How does a binder grip a surface where greasy side chains lie beside charged ones and a strand offers its backbone for hydrogen bonding? It has to cover the hydrocarbon without stranding the polar groups. That is the problem posed by our target, a DDE domain-containing protein from unclassified Candidatus Bathyarchaeota, and our binder is a nanobody. Every structure and outcome here is computed, and none has been measured.

The target sequence is: MPCSHEAVRLWVKKLGQVTVNVEAKHRRMVAVDETKVKADEWCYVWAAMDVDTREPLAVWVSWQRNILHAEAFLRRVLETCTNKPVILVDEGPWYPEALQALGLGWVHRTFGERNRVERWFRP

The starting nanobody is: QVQLVESGGGLVQAGGSLRLSCTASGRTSSIYLMAWFRQAPGKEREFLATVEWSTGTTYYMDSVKGRFTISRDKGKNTVYLQMDSLKPEDTAVYYCTALVEDYLNSDYWGQGTQVTVSS

Here is the predicted structure of the unmutated complex.
């Protein structure tokens, strides 16, 4: 359906423009998350934010949620870092193997932490 | 759209070696990662190794590190899995995958190739 693909295409372009000029620098901790979003069909939006500066770092949009997309997304996050930051994640079976593949340490997000990706989409 | 065709599977004795190939066709210019997975009967699909297409940078899961080598030939749109020191527990269907960078990032999968390691 042309309308569903076009809507997703425009949305991906808009989100990509938010992160296109992120300068690589030392980052202590980066929060990552993914969320399910409805266009005409469901897809996943992965997003990363520097916890200290609150700078959005990367956005990745995918039809599937698996270790391959998690690895690809985390590689994009690392392009914004001069070091290997600690990654703040929720529980998802796709994260541990992808993080290990890239040599990244992580901590799990606890109740009450407010750097979830849904905040990027609030009206 | 990307199509992936695996080849090189077959029967091999324990301790032997086998080289798998996977050739990508279609809209291959935006391939970002290629990877190998396997699935043994009654088990969940297992991630094995990746290669970043542009740089050739690789990663391996601990279960195969030191025995398996992933590599790619960009000119042939082909990724390889060299499997050495094969064990009966390596018996599985091996799948090639490609992650394509597009407005909506997508992974594509081959049909799989059977590898059987006899004792």
């Amino acid at each position: 359906m042309p309308c569903s693909h076009e809507a997703v295409r425009l949305w991906v372009k808009k989100l990509g423009q938010v992160t296109v000029n992120v300068e690589a620098k030392h980052r202590r901790m980066v929060a990552v998350d993914e969320t399910k979003v409805k266009a005409d069909e469901w897809c996943y939006v992965w997003a990363a934010m520097d916890v200290d500066t609150r700078e959005p770092l990367a956005v990745w949009v995918s039809w599937q949620r698996n270790i391959l997309h998690a690895e690809a997304f985390l590689r994009r996050v690392l392009e914004t870092c001069t070091n290997k930051p600690v990654i703040l994640v929720d529980e998802g079976p796709w994260y541990p193997e992808a993080l290990q593949a890239l040599g990244l340490g992580w901590v799990h997000r606890t109740f009450g932490e407010r750097n979830r990706v849904e905040r990027w989409f609030r009206p | 759209q990307v199509q992936l065709v695996e080849s090189g599977g077959g029967l091999v004795q324990a301790g032997g070696s086998l080289r798998l190939s996977c050739t990508a066709s279609g809209r291959t210019s935006s391939i970002y990662l290629m990877a190998w997975f396997r699935q043994a009967p009654g088990k969940e699909r297992e991630f094995l190794a990746t290669v970043e297409w542009s740089t050739g940078t690789t990663y391996y899961m601990d279960s195969v590190k030191g025995r398996f080598t992933i590599s790619r030939d960009k000119g042939k749109n082909t990724v390889y899995l060299q499997m050495d020191s094969l064990k009966p527990e390596d018996t599985a269907v091996y799948y090639c995958t490609a992650l394509v960078e597009d407005y909506l990032n997508s992974d594509y999968w081959g049909q799989g190739t059977q590898v059987t390691v006899s004792s």

Residues are numbered sequentially along each chain, with no antibody scheme. At the outset, the nanobody's CDR3 loop runs along the target's strand at Trp60 to Ser62, while CDR1, CDR2 and the framework meet the helix carrying Leu68, Glu71 and Arg75. Each step alters the working design, the best so far.

Do Y32Q in CDR1 and N105W in CDR3 cost us anything in binding? Yes, predicted binding falls. Tyr32 rests on the target's Trp60 and Ala72, whereas glutamine finds no lasting partner. Trp105 keeps the backbone pairing with target Val61 and Trp63 but lacks asparagine's extra hydrogen bond to Val61. The binder's Glu101 also loses its salt bridge to target Arg76. Either substitution could be responsible, and we keep neither.

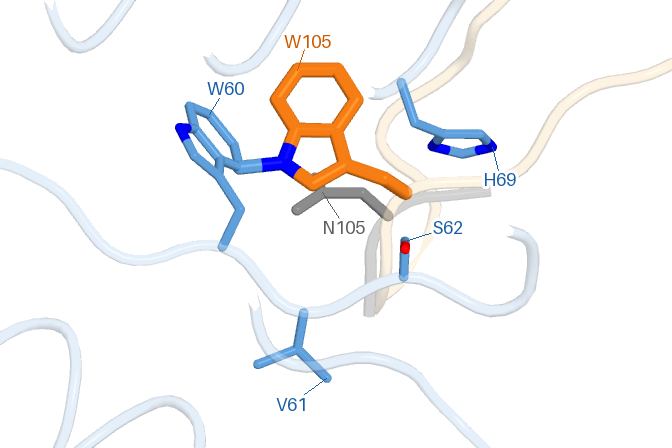
N105W beside target Trp60, Val61 and Ser62, with the old side chain gray, the new one orange and target residues blue. Dashes in these pictures mark polar contacts in a single prediction; some don't hold up in repeat predictions, and the text doesn't count them.

Does Y32W alone leave binding increased, decreased or unchanged? Decreased, by prediction. Tryptophan retains the target's Trp60 and Ala72 and reaches Arg75 and Arg76 too, so the contacts do not explain the decline. Perhaps the double ring fits awkwardly. Tyrosine stays.

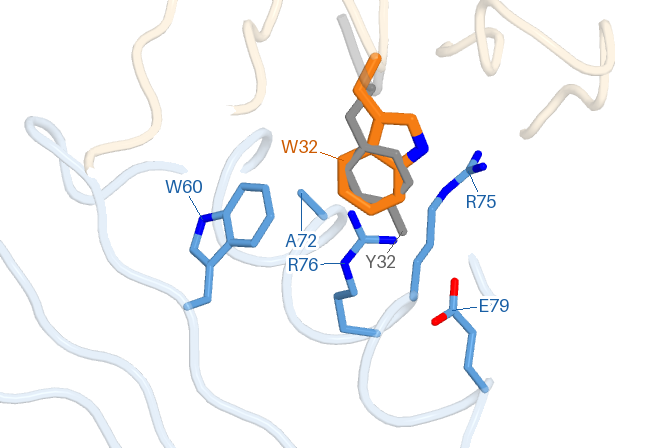
Y32W among target Trp60, Ala72, Arg75 and Arg76.

If we introduce L104Y and S106Q in CDR3, should we expect improvement? No, expect no meaningful change. Leu104 touches the target's Val8, Cys43, Val61, Ser62 and Trp63; tyrosine keeps only Val8 and Trp63. Gln106, like serine, merely grazes the target. Two hydrogen bonds elsewhere also disappear, yet these losses do not show in the outcome. The working design stands.

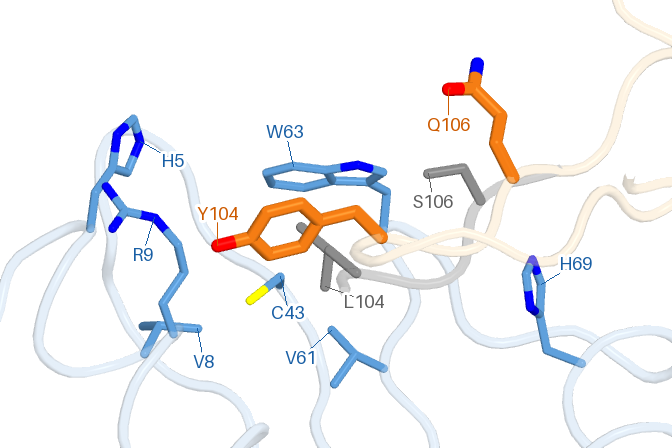
L104Y and S106Q near target Val8, Cys43, Trp63 and His69.

Is Y32F, together with Y103I in CDR3, neutral for binding? Yes, it is predicted to be, and we pass it over. Phe32 touches the same four target residues as tryptophan did, which suggests that ring size matters more here than the hydroxyl. Ile103 simply takes over tyrosine's contact with target Arg9.

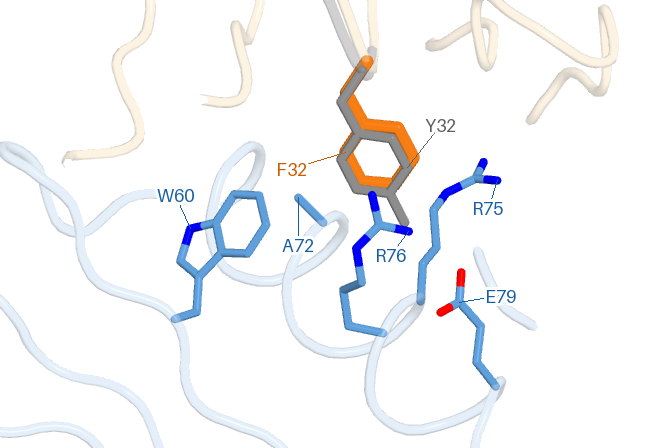
Y32F beside target Trp60, Ala72, Arg75 and Arg76.

After L99V and N105S in CDR3, does the binder attach better than before? Yes, in the model it does. Val99 keeps the target's Trp60 and Leu68 but lets go of His69. Ser105 preserves the backbone pairing, though not asparagine's additional bond to target Val61. Meanwhile the binder's Phe37 and Asp107 gain contact with target Leu68, and its Phe47 with Ala101. Smaller side chains may let the surfaces settle together, although we cannot divide the credit. Both enter the working design.

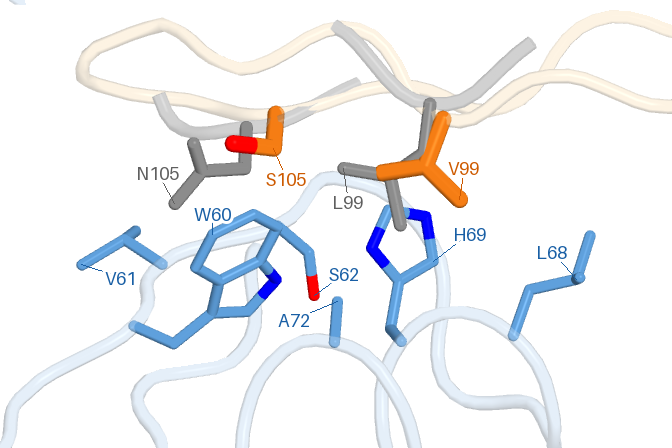
L99V and N105S near target Trp60, Val61, Leu68 and His69.

Could L104P boost affinity? Yes, the prediction is that it does. In the working design, Leu104 lies against the target's Cys43, Val61 and Trp63. Proline holds these and adds Ser62, while the neighbouring Ser105 gains a hydrogen bond to the backbone of target Val61. Proline restricts its own backbone and may steady the loop against the strand. We carry it forward.

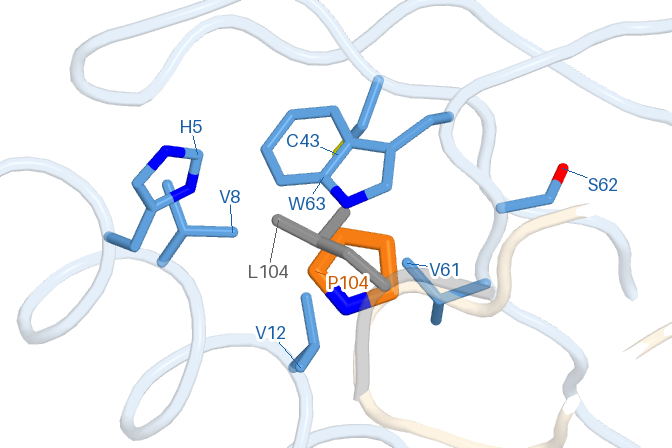
L104P against target Cys43, Val61, Ser62 and Trp63.

Do D102N and P104I, both in CDR3, cost us anything? No, computed binding holds. Asp102 only brushes target Val61, and asparagine makes no persistent contact. Isoleucine covers the same residues as proline, so that ring seems replaceable. Ser105 loses its extra hydrogen bond as the binder's Ser106 gains one to target Gln64. We adopt neither substitution.

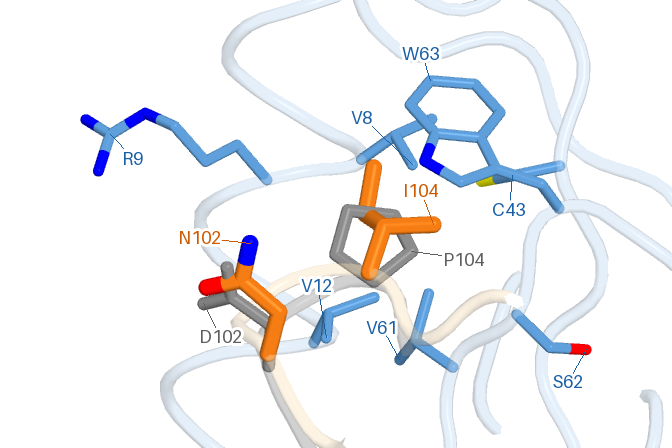
D102N and P104I near target Cys43, Val61, Ser62 and Trp63.

With S105R and D107F in CDR3, is binding increased, decreased or unchanged? Sharply decreased, the model says, and the pair is dropped. No reliable bound arrangement emerges, so we can read only what is removed. Ser105 sits on the target's strand, and Asp107 hydrogen-bonds to target Gln64, Asn66 and His69. Phenylalanine has no side-chain atoms to accept such bonds, and arginine may be unwelcome near target Arg76.

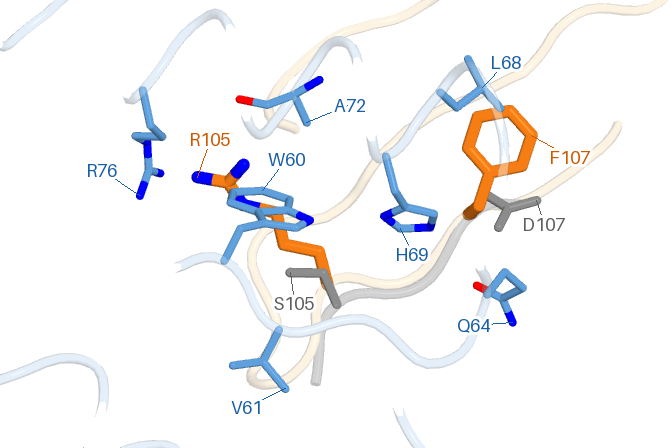
S105R and D107F, laid onto the earlier design's pose, near target Trp60, Gln64, His69 and Arg76.

If we introduce T97L at the base of CDR3 along with P104I, should the binder improve? No, expect a decline. Leu97 touches target Leu68 as threonine does, and Ile104 again matches proline's contacts. The binder's Ala35 gains contact with Leu68, while its Asp107 loses it. Since isoleucine was tolerated in another pairing, crowding by Leu97 is the likelier cause, though unproven. We keep neither.

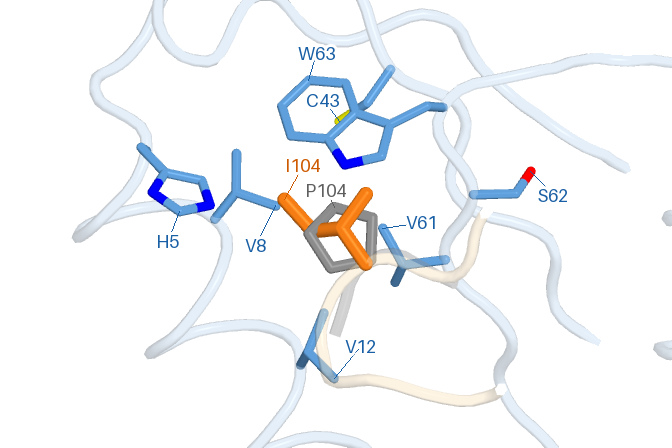
P104I beside target Cys43, Val61, Ser62 and Trp63.

Is T57W in CDR2 a neutral change? No, it is predicted to be detrimental. Threonine and tryptophan both only skim target Arg75, so the contacts offer no explanation, and Thr57 remains.

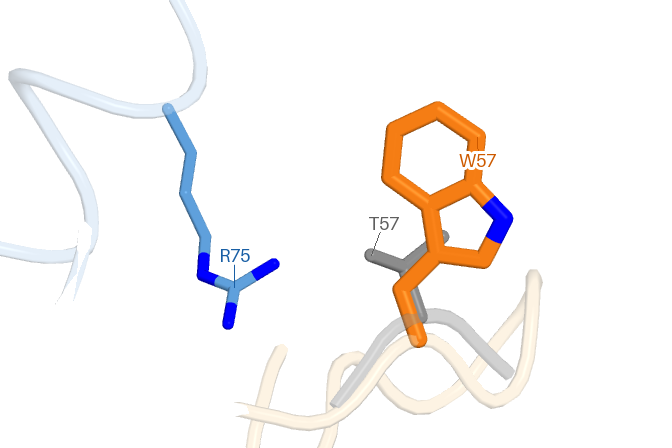
T57W next to target Arg75.

After L33K in CDR1, does the binder attach better? No, it is modelled as attaching less well. Leu33 lies against the target's Glu71 and Ala72. Lysine forms a salt bridge with Glu71 and a hydrogen bond to the backbone of target Leu68, but the binder's Thr50 loses its own bond to Glu71. The new charge probably displaces an existing partner while paying to shed water. Leucine stays.

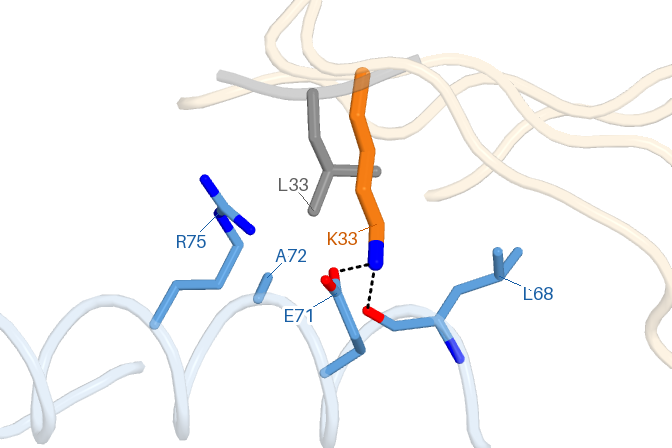
L33K among target Leu68, Glu71, Ala72 and Arg75.

Could Y59S in CDR2 and Y103F in CDR3 boost affinity? Yes, predicted binding rises. Tyr59 leans on the target's Arg75, Ala101 and Leu102; serine keeps only Ala101 but hydrogen-bonds to Glu71, this time with Thr50's bond intact. Phe103 retains tyrosine's contact with target Val12 and adds Val61, a fitting place for a ring without a hydroxyl. Either or both may help, and both join the working design.

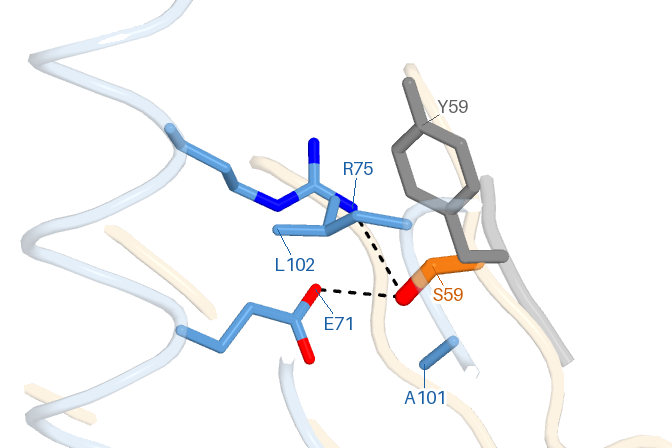
Y59S near target Glu71, Arg75, Ala101 and Leu102.

Does S106G in CDR3 cost us anything? No, predicted binding holds. Glycine, like serine, lies at the fringe of the target's Trp63, Gln64 and His69, so this side chain appears to contribute little. The binder's Pro104 picks up a backbone hydrogen bond to target Trp63 without evident benefit, and we keep serine.

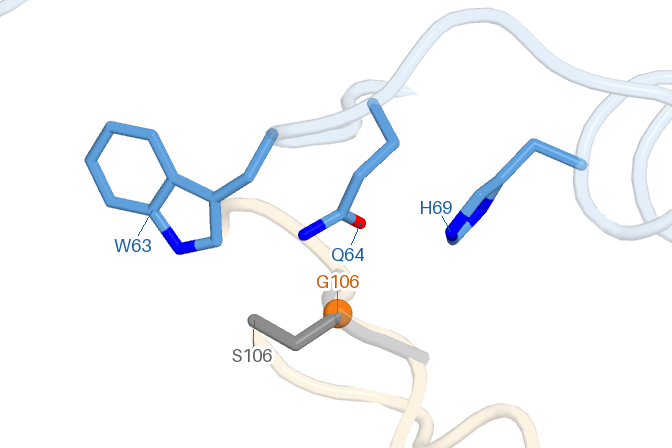
S106G beside target Trp63, Gln64 and His69.

Does P104T leave binding increased, decreased or unchanged? Essentially unchanged, as computed. Threonine keeps the target's Val61, Ser62 and Trp63 but misses Cys43, and the binder's Phe103 slips off Val61. A new hydrogen bond from the binder's Ser106 to target Gln64 may compensate. Proline remains.

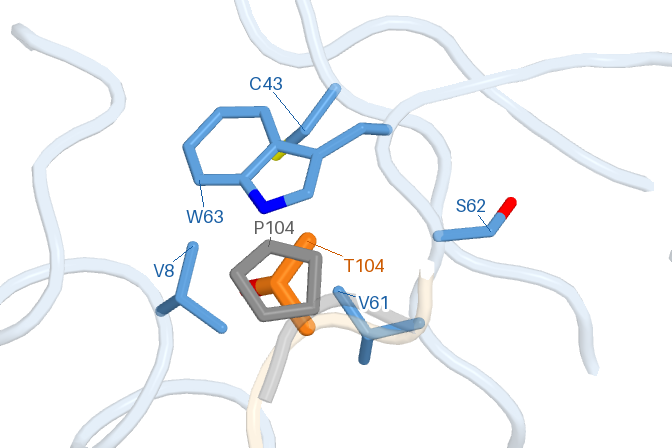
P104T near target Cys43, Val61, Ser62 and Trp63.

If we introduce E101D and S105Y in CDR3, should we expect improvement? No, expect much the same binding. Glu101 rests on target Trp60 and forms a salt bridge with Arg76; aspartate, one carbon shorter, does neither. Tyr105 preserves the backbone pairing and hydrogen-bonds to Arg76 itself, perhaps offsetting the loss. The working design is unaltered.

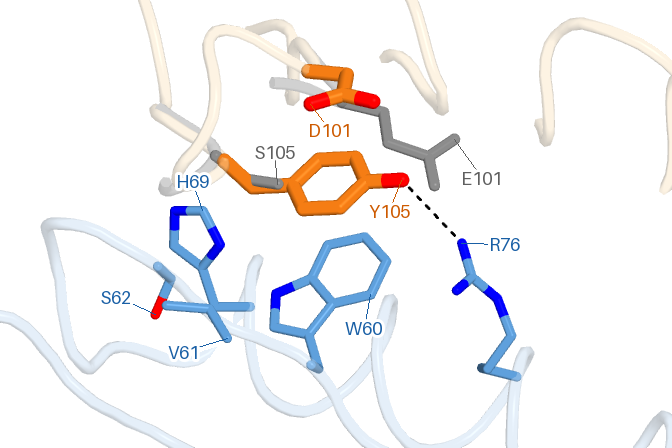
E101D and S105Y near target Trp60, Ser62 and Arg76.

Are S105W and D107K neutral for binding? No, they are predicted to be severely detrimental, leaving no trustworthy model of the complex. Lysine reverses the charge of Asp107 and cannot accept its side-chain hydrogen bonds at target Asn66 and His69. Tryptophan and tyrosine at 105 have both paired with the strand before, so suspicion falls on losing Asp107, although it is never replaced alone. We discard both.

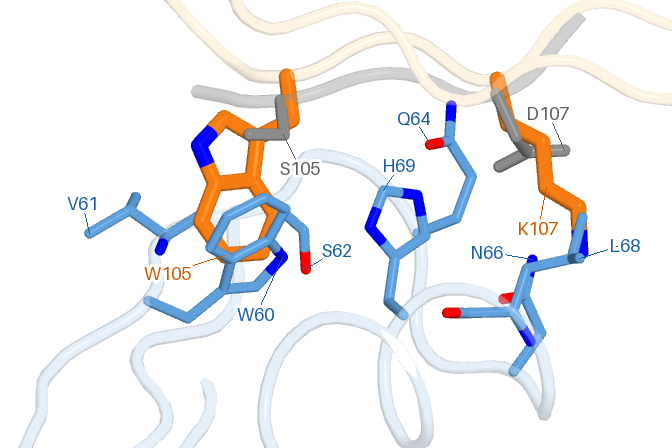
S105W and D107K, laid onto the earlier design's pose, near target Trp60, Asn66 and His69.

The best design therefore carries Y59S, L99V, Y103F, L104P and N105S. It is predicted to bind far better than the starting nanobody, with a confidently modelled interface.

Its sequence is: QVQLVESGGGLVQAGGSLRLSCTASGRTSSIYLMAWFRQAPGKEREFLATVEWSTGTTSYMDSVKGRFTISRDKGKNTVYLQMDSLKPEDTAVYYCTAVVEDFPSSDYWGQGTQVTVSS

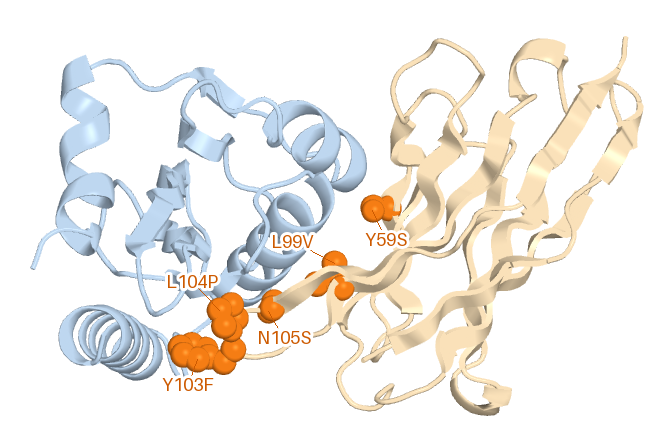
The final complex, with the target pale blue, the binder pale orange and the side chains that differ from the start as orange spheres.

What does this target want from a binder? The predictions favor a CDR3 that pairs its backbone at 105 with target Val61 and Trp63, with aspartate at 107 to engage Asn66 and His69. Beside these, they favor a compact residue at 104, such as proline, isoleucine or threonine. Val99 with Ser105, and Phe103 with Ser59, are favored as pairs. Position 106 is forgiving.

Along the helix, the predictions favor a single aromatic ring at binder position 32 over target Trp60 and Ala72, leucine at 33, and small hydroxyl groups at 50 and 59 for target Glu71. The binder's Glu52 and Glu101 meet target Arg75 and Arg76, while its Phe37, Thr97, Val99 and Trp109 surround target Leu68.

They argue against tryptophan at 32 or 57, lysine at 33, probably leucine at 97, and above all replacing Asp107 while enlarging 105. An added contact or salt bridge does not by itself promise better predicted binding.